# Side-chain swaps in a minibinder against a NUDIX domain-containing protein

The target is a NUDIX domain-containing protein from Sphingomonadales.

Target sequence: MASFRDRWTVLGERVLLARPPYVTVTQQQVRTSAGATIDDFYRVDLASFAVCVPQLADGGIMTLWQYKHGPQAYGLSFPAGYLEPGEEPLAACQRELLEETGLAGGDWSHLGSFVDNGNQRGSLGHFYLATGCHFAGEPDHGDLEEMELRVMRPNEIDAALAAGQIQILHHAAAWSLARGALLG

Starting binder sequence: MSKREQQLQRHYELVDEYAAAGLLDPKRVKAYKYWVKAYFEMKSRDTPPDEVDVERIFEEFLALLP

Backbone model:
Amino acid sequence: MASFRDRWTVLGERVLLARPPYVTVTQQQVRTSAGATIDDFYRVDLASFAVCVPQLADGGIMTLWQYKHGPQAYGLSFPAGYLEPGEEPLAACQRELLEETGLAGGDWSHLGSFVDNGNQRGSLGHFYLATGCHFAGEPDHGDLEEMELRVMRPNEIDAALAAGQIQILHHAAAWSLARGALLG
Amino acid sequence: MSKREQQLQRHYELVDEYAAAGLLDPKRVKAYKYWVKAYFEMKSRDTPPDEVDVERIFEEFLALLP
Repeated sequence: MASFRDRWTVLGERVLLARPPYVTVTQQQVRTSAGATIDDFYRVDLASFAVCVPQLADGGIMTLWQYKHGPQAYGLSFPAGYLEPGEEPLAACQRELLEETGLAGGDWSHLGSFVDNGNQRGSLGHFYLATGCHFAGEPDHGDLEEMELRVMRPNEIDAALAAGQIQILHHAAAWSLARGALLG
Repeated sequence: MSKREQQLQRHYELVDEYAAAGLLDPKRVKAYKYWVKAYFEMKSRDTPPDEVDVERIFEEFLALLP
């Protein structure tokens, strides 16, 4: 008799769409822990990513005001990007920080890693706090005229979150995790 | 030109002056101006214009460079 704690069994699967590194959609036949068979359970694999909340030595937080096509709107976000093949998450995050903001250095803390969709998998996201960052290089994205770098105080970001200006779930999570670590 | 704009322009002049004096890398002047704008906006946002200390904010910005 299967326990209610048993993982489901994948009995078979087929790929419906594969467009690496962006998206893979898989249809699975699964057997639940209760013994029911589901023929059309969908898995969506999205690219892994890293996000950091970068703090300057004097306490200011570097943020981005930018367009995101998912919500089709401008919003407040943190430096983030996809992992390249074989790239460690911390290295990816440091690379994205430098590319998007020109910041480097600092003391890095891993805040956690999370799957973003409980039913379909989605992405695996890696979250960091970097304190004591300094201006080091030129951002590669400075010519994208619809993106603005902002230095913000923690309480200003708290207000932006409360006002709905952070529209992307993993950026809201990044600030919430970093805010807890900054308090602790 | 508003007082805020004059204060920002003064930061750009300080970048140019420091680069000319060899205190900042002249090849990076565009980057310094980009960063000092973002930094000045944060430091001055809740300060009355008459109370903004341009030279102090610029010194604080320099301390954030490597």

All structures and outcomes below are model predictions, and none has been measured in an experiment.

## The binder's helices 2 and 3

The first step, p.Lys37Ile, replaces a helix 2 lysine that only grazes target Glu148. With this swap, the binder's predicted hold on the target loosens. No reliable bound arrangement emerges, so the cause is uncertain, though a positive charge near Glu148 may help. The starting design remains the parent sequence.

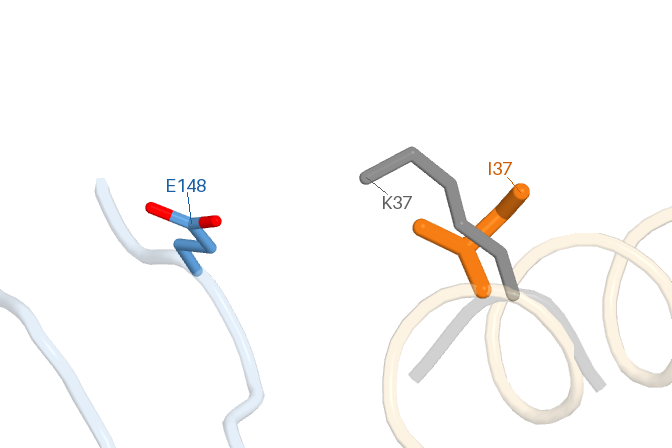
The p.Lys37Ile site beside target Glu148, with the old side chain gray, the new one orange and target residues blue. In every panel, a dashed line is a polar contact in that particular model; the text goes by what most predictions agree on, which may be fewer bonds.

The next step combines p.Ala38Leu, p.Tyr39Asn and p.Arg45Leu in helix 2. Ala38 brushes target Leu149 and Val151, and Tyr39 hydrogen-bonds to target Asp58. Arg45 bonds to the target's Val151 backbone and forms a salt bridge with its Glu156. Under these swaps, computed affinity goes down, and they are dropped. The variant cannot be placed with confidence. Lost polar contacts may be responsible, but no single swap can be blamed.

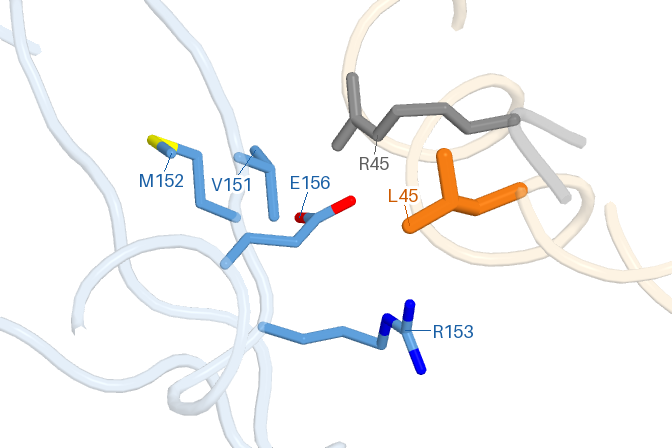
The p.Arg45Leu site with target Val151, Met152, Arg153 and Glu156.

In helix 3, p.Leu64Ala shortens a leucine that lies against target Leu56, Ala57, Asp58 and Phe135 and shares a backbone hydrogen bond with Phe135. The modelled binding call is a loss, so Leu64 stays. The variant's position on the target is uncertain, but a methyl group probably covers too little of this largely nonpolar patch.

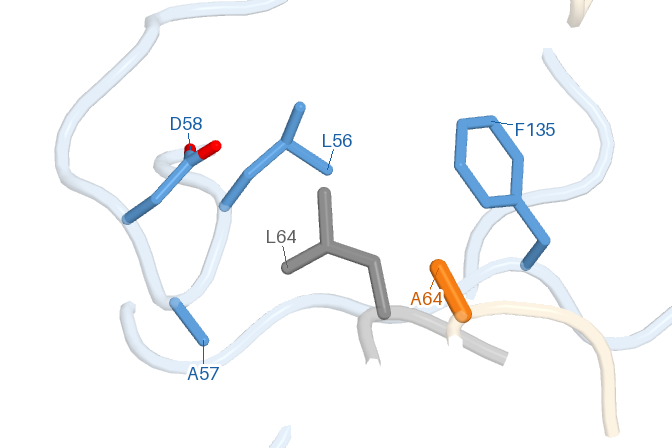
The p.Leu64Ala site with target Leu56, Ala57, Asp58 and Phe135.

Back in helix 2, p.Ala38Pro replaces the alanine that scarcely reaches target Leu149 and Val151. In our computational screen, this swap is predicted to strengthen binding greatly. Pro38 rests on the target strand at Leu149, Arg150 and Val151, and binder Tyr39 gains contact with target Leu56. Proline usually disturbs helices, but here its compact ring appears to fill space that alanine leaves open. The swap enters the parent sequence.

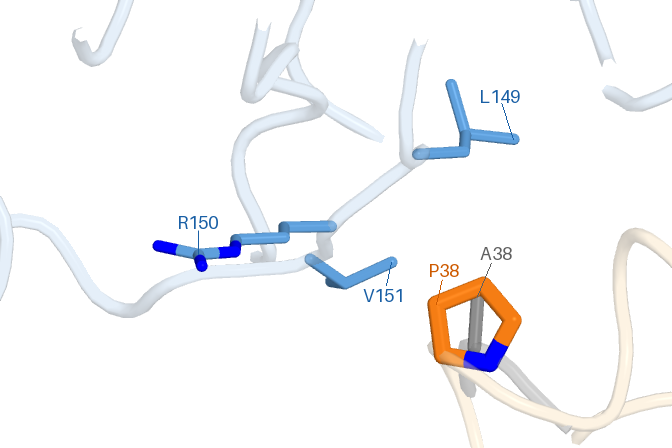
The p.Ala38Pro site with target Leu149, Arg150 and Val151.

## The surface around target Phe135

The following step joins p.Met42Glu, p.Leu64Tyr and p.Leu65Tyr. Met42, in helix 2, contacts target Val151 and Arg153. Leu64 covers the target's Leu56 and Phe135 patch, and Leu65, in the terminal loop, also meets that phenylalanine. Should these swaps be made, recognition of the target is expected to deteriorate sharply, so none is kept. No dependable complex is obtained. A charge in place of methionine or crowding by the tyrosines could each contribute.

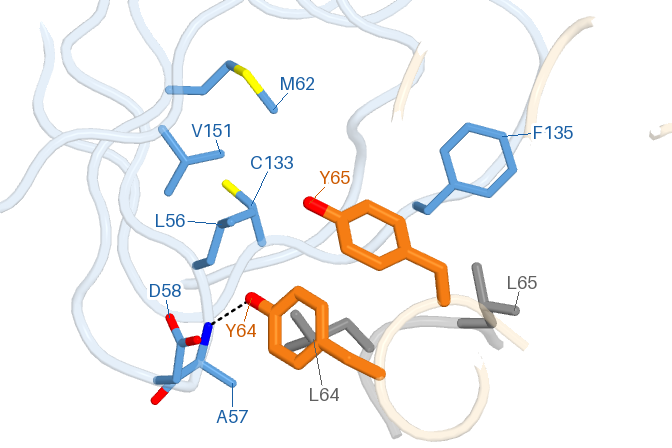
The p.Leu64Tyr and p.Leu65Tyr sites with target residues including Leu56, Asp58 and Phe135.

The swap p.Trp35Ser removes a helix 2 indole that hydrogen-bonds to the target's Thr101 backbone and lies against its Gly102, Phe135, Gly137 and Pro139. With serine, the predicted hold loosens, and Trp35 is retained. Only the Phe135 contact survives, probably because serine is too small to span these target loops.

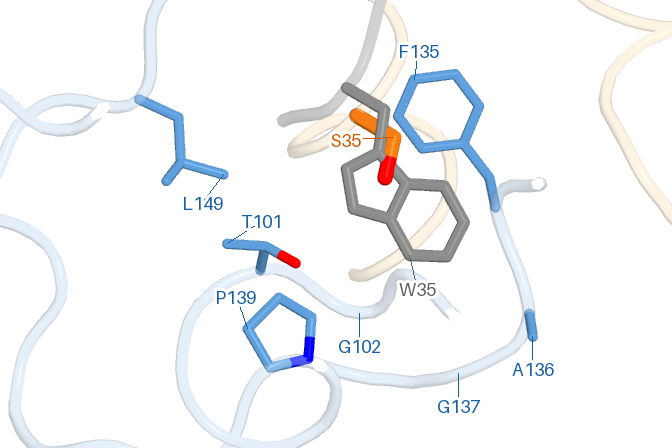
The p.Trp35Ser site with target residues including Thr101, Gly102, Phe135 and Pro139.

In helix 3, p.Phe61Lys replaces a ring that rests against target Phe135. Under this swap, computed affinity goes down steeply, and the parent sequence stands. Lys61 still reaches Phe135, but binder Trp35 rearranges its contacts and binder Met42 loses its packing against target Arg153. A flexible, charged side chain is probably a poor partner for the aromatic ring.

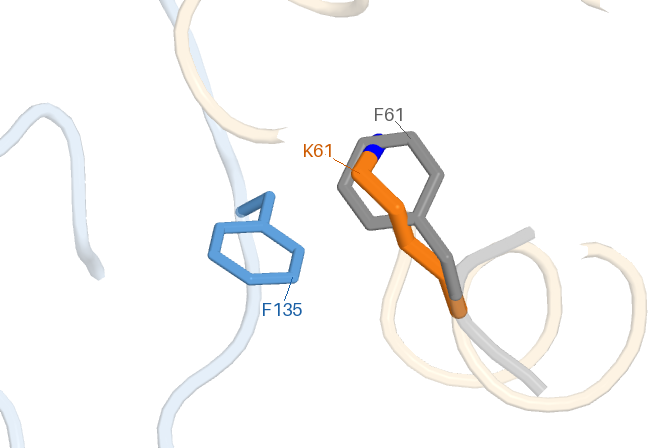
The p.Phe61Lys site with target Phe135.

## The polar contacts and the binder's C-terminus

The swap p.Arg45His alters the arginine that bonds to the target's Val151 backbone and pairs with its Glu156, close to the like charge of target Arg153. The modelled binding call is a large loss, so Arg45 stays. His45 hydrogen-bonds to Glu156 but makes neither the salt bridge nor the backbone bond. Shorter and mostly neutral, histidine seems unable to serve both partners.

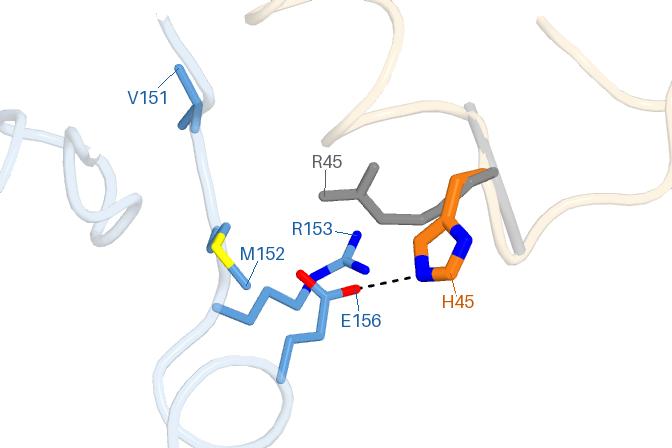
The p.Arg45His site with target Val151, Met152, Arg153 and Glu156.

In a binder loop, p.Arg28Glu reverses the charge of a residue that bonds to the target backbone at Ala136 and Gly137 and pairs with target Glu138. In our screen, the swap is predicted to weaken binding and is set aside. Glu28 loses those bonds and sits near Glu138, likely turning attraction into repulsion.

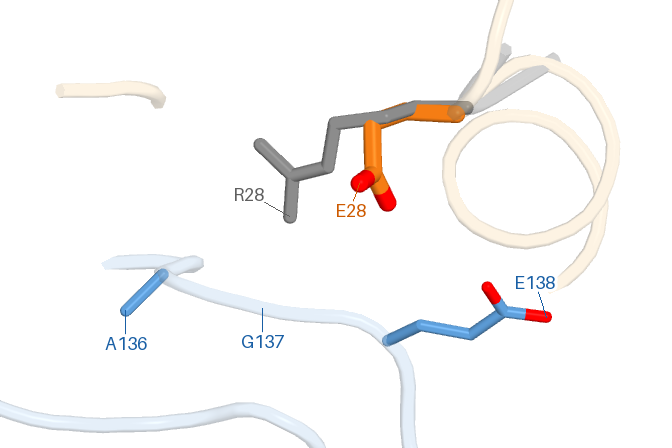
The p.Arg28Glu site with target Ala136, Gly137 and Glu138.

At the C-terminus, p.Pro66Asp replaces a proline that touches target His134 and Ala136. Should this swap be made, recognition is expected to improve. Asp66 keeps both contacts and adds a hydrogen bond to His134 and a backbone-to-backbone bond with target Phe135. Unlike proline, aspartate offers a backbone NH and a polar side chain, which may explain the gain. It joins the parent sequence.

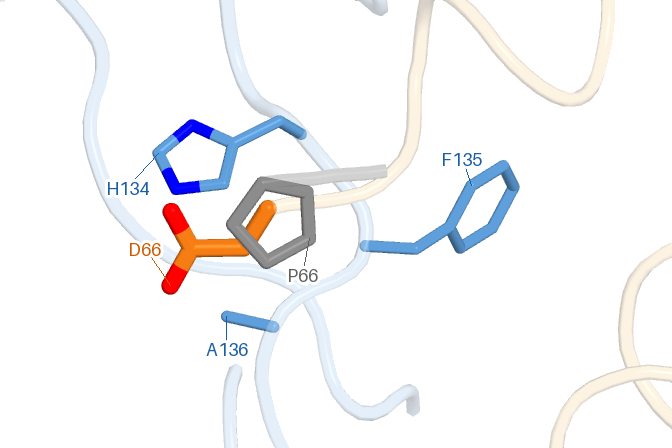
The p.Pro66Asp site with target His134, Phe135 and Ala136.

The next step combines p.Tyr34Lys and p.Asp46Glu in helix 2 with p.Glu60Ala in helix 3. Tyr34 lies on target Pro139 and Leu149, Asp46 pairs with target Arg153 while sitting near target Glu156, and Glu60 has no lasting target contact. With these swaps, the predicted hold tightens, and all three are carried forward. Lys34 keeps the Leu149 contact, Ala60 stays off the target, and binder Tyr39 leaves target Leu56. Glu46 retains the salt bridge without the close approach to Glu156. Reduced repulsion is plausible, although this step cannot assign credit.

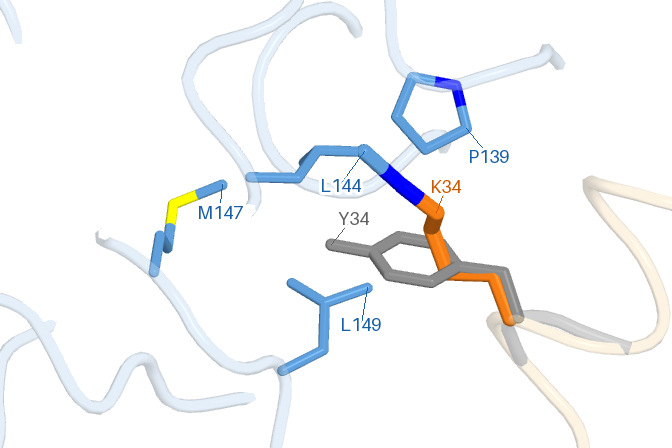
The p.Tyr34Lys site with target Pro139, Leu144, Met147 and Leu149.

## Helix 2 and the loop contacts

The swap p.Trp35Met puts a flexible nonpolar chain in place of the indole that bonds to target Thr101 and covers the loop around target Phe135 and Pro139. Under it, computed affinity falls a long way, and the parent sequence is unchanged. No trustworthy placement results. Like serine, methionine lacks the flat ring and its NH donor, which suggests that hydrophobicity alone is insufficient here.

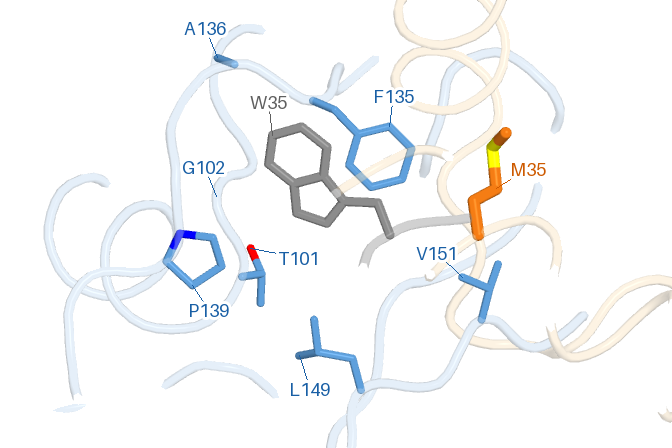
The p.Trp35Met variant laid onto the parent's pose, with target residues including Thr101, Phe135 and Pro139.

Another step groups p.Lys30His, p.Leu65Gln and p.Asp66Asn. Lys30, in helix 2, skims target Glu138, Leu65 contacts target Phe135, and Asp66 bonds to target His134 and Phe135. The modelled binding call is a large loss, and the set is discarded. The binder shifts on the target, and its Met42 loses target Met152. His30 has no stable contact, Gln65 still meets Phe135, and Asn66 only grazes His134. The lost terminal hydrogen bonds may matter, as may the greater polarity at position 65.

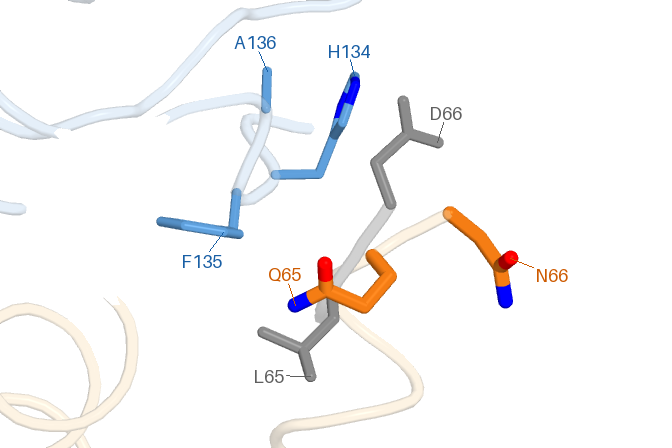
The p.Asp66Asn and p.Leu65Gln sites with target His134, Phe135 and Ala136.

The swaps p.Arg28Leu, p.Ala31Arg and p.Arg45His come together. Arg28 bonds to the target's Ala136 backbone, Ala31 in helix 2 sits against target Glu138, and Arg45 links target Val151 and Glu156. In our screen, the combination is predicted to weaken binding severely and is not adopted. Its bound geometry is unresolved. Since p.Arg45His is costly alone, it may account for much of the loss, leaving the other swaps' effects unknown.

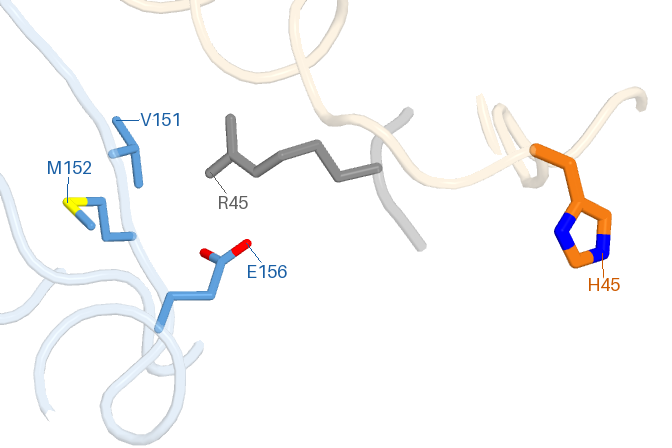
The p.Arg45His site, with the variant laid onto the parent's pose beside target Val151, Met152 and Glu156.

The swap p.Glu46Asp restores the starting residue where glutamate pairs with target Arg153. Should it be made, recognition is expected to deteriorate sharply, so Glu46 stays. Asp46 still forms the salt bridge, and the contacts do not explain the drop. Glutamate's extra methylene may allow better geometry, and the result suggests that Glu46 contributes to the earlier three-swap gain.

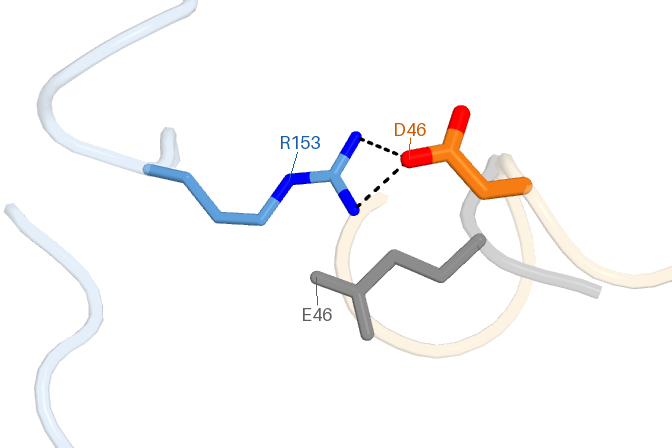
The p.Glu46Asp site with target Arg153.

A further step combines p.Lys30Asn, p.Trp35Ile and p.Asp66Trp. Lys30 lightly touches target Glu138, Trp35 bridges the target's Thr101 and Phe135 regions, and Asp66 bonds to target His134 and Phe135. With these swaps, the predicted hold loosens, and the parent sequence is kept. Asn30 makes no steady contact, and Ile35 retains only target Phe135 and Pro139. Trp66 still bonds to His134 but loses target Ala136 and the Phe135 backbone bond. The losses at either 35 or 66 could be responsible.

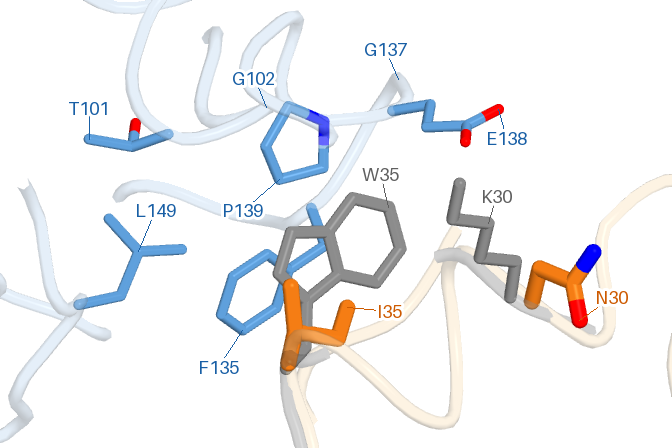
The p.Trp35Ile and p.Lys30Asn sites with target residues including Thr101, Phe135, Glu138 and Pro139.

## The interface as a whole

The best design carries p.Tyr34Lys, p.Ala38Pro, p.Asp46Glu, p.Glu60Ala and p.Pro66Asp. It is predicted to bind far better than the starting design, and its interface is modelled with confidence.

Final binder sequence: MSKREQQLQRHYELVDEYAAAGLLDPKRVKAYKKWVKPYFEMKSRETPPDEVDVERIFEAFLALLD

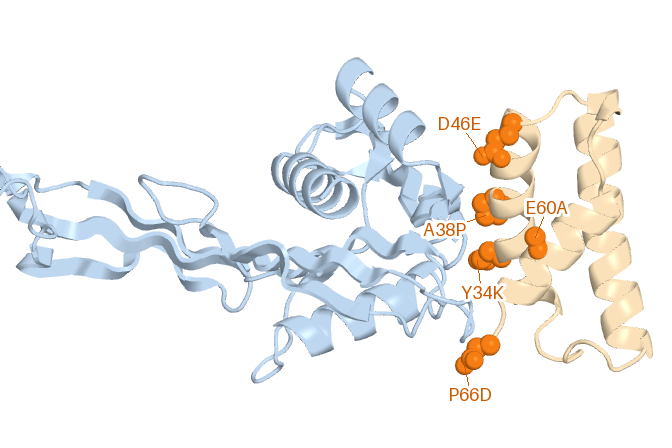
The final complex, with the target pale blue, the binder pale orange and side chains that differ from the start as orange spheres.

The predictions favor a binder that surrounds target Phe135 with nonpolar side chains: tryptophan at 35, which also bonds to the target backbone, phenylalanine at 61 and leucine at 64. Along the target strand from Leu149 to Met152, they favor a compact proline at binder position 38. Binder Tyr39, Met42 and Leu65 also line the interface, but none is tested alone, and neither are Lys34 and Ala60.

Around this packing, the predictions favor well-matched polar partners: Arg28 for the target's Ala136 loop, Lys37 for its Glu148, Arg45 for its Val151 backbone and Glu156, Glu46 for its Arg153, and Asp66 for its His134 and Phe135 backbone. They argue against shrinking binder positions 35 or 64, placing lysine at 61, reversing the charge at 28, or shortening the side chains at 45 and 46, even when the charge at 46 is preserved.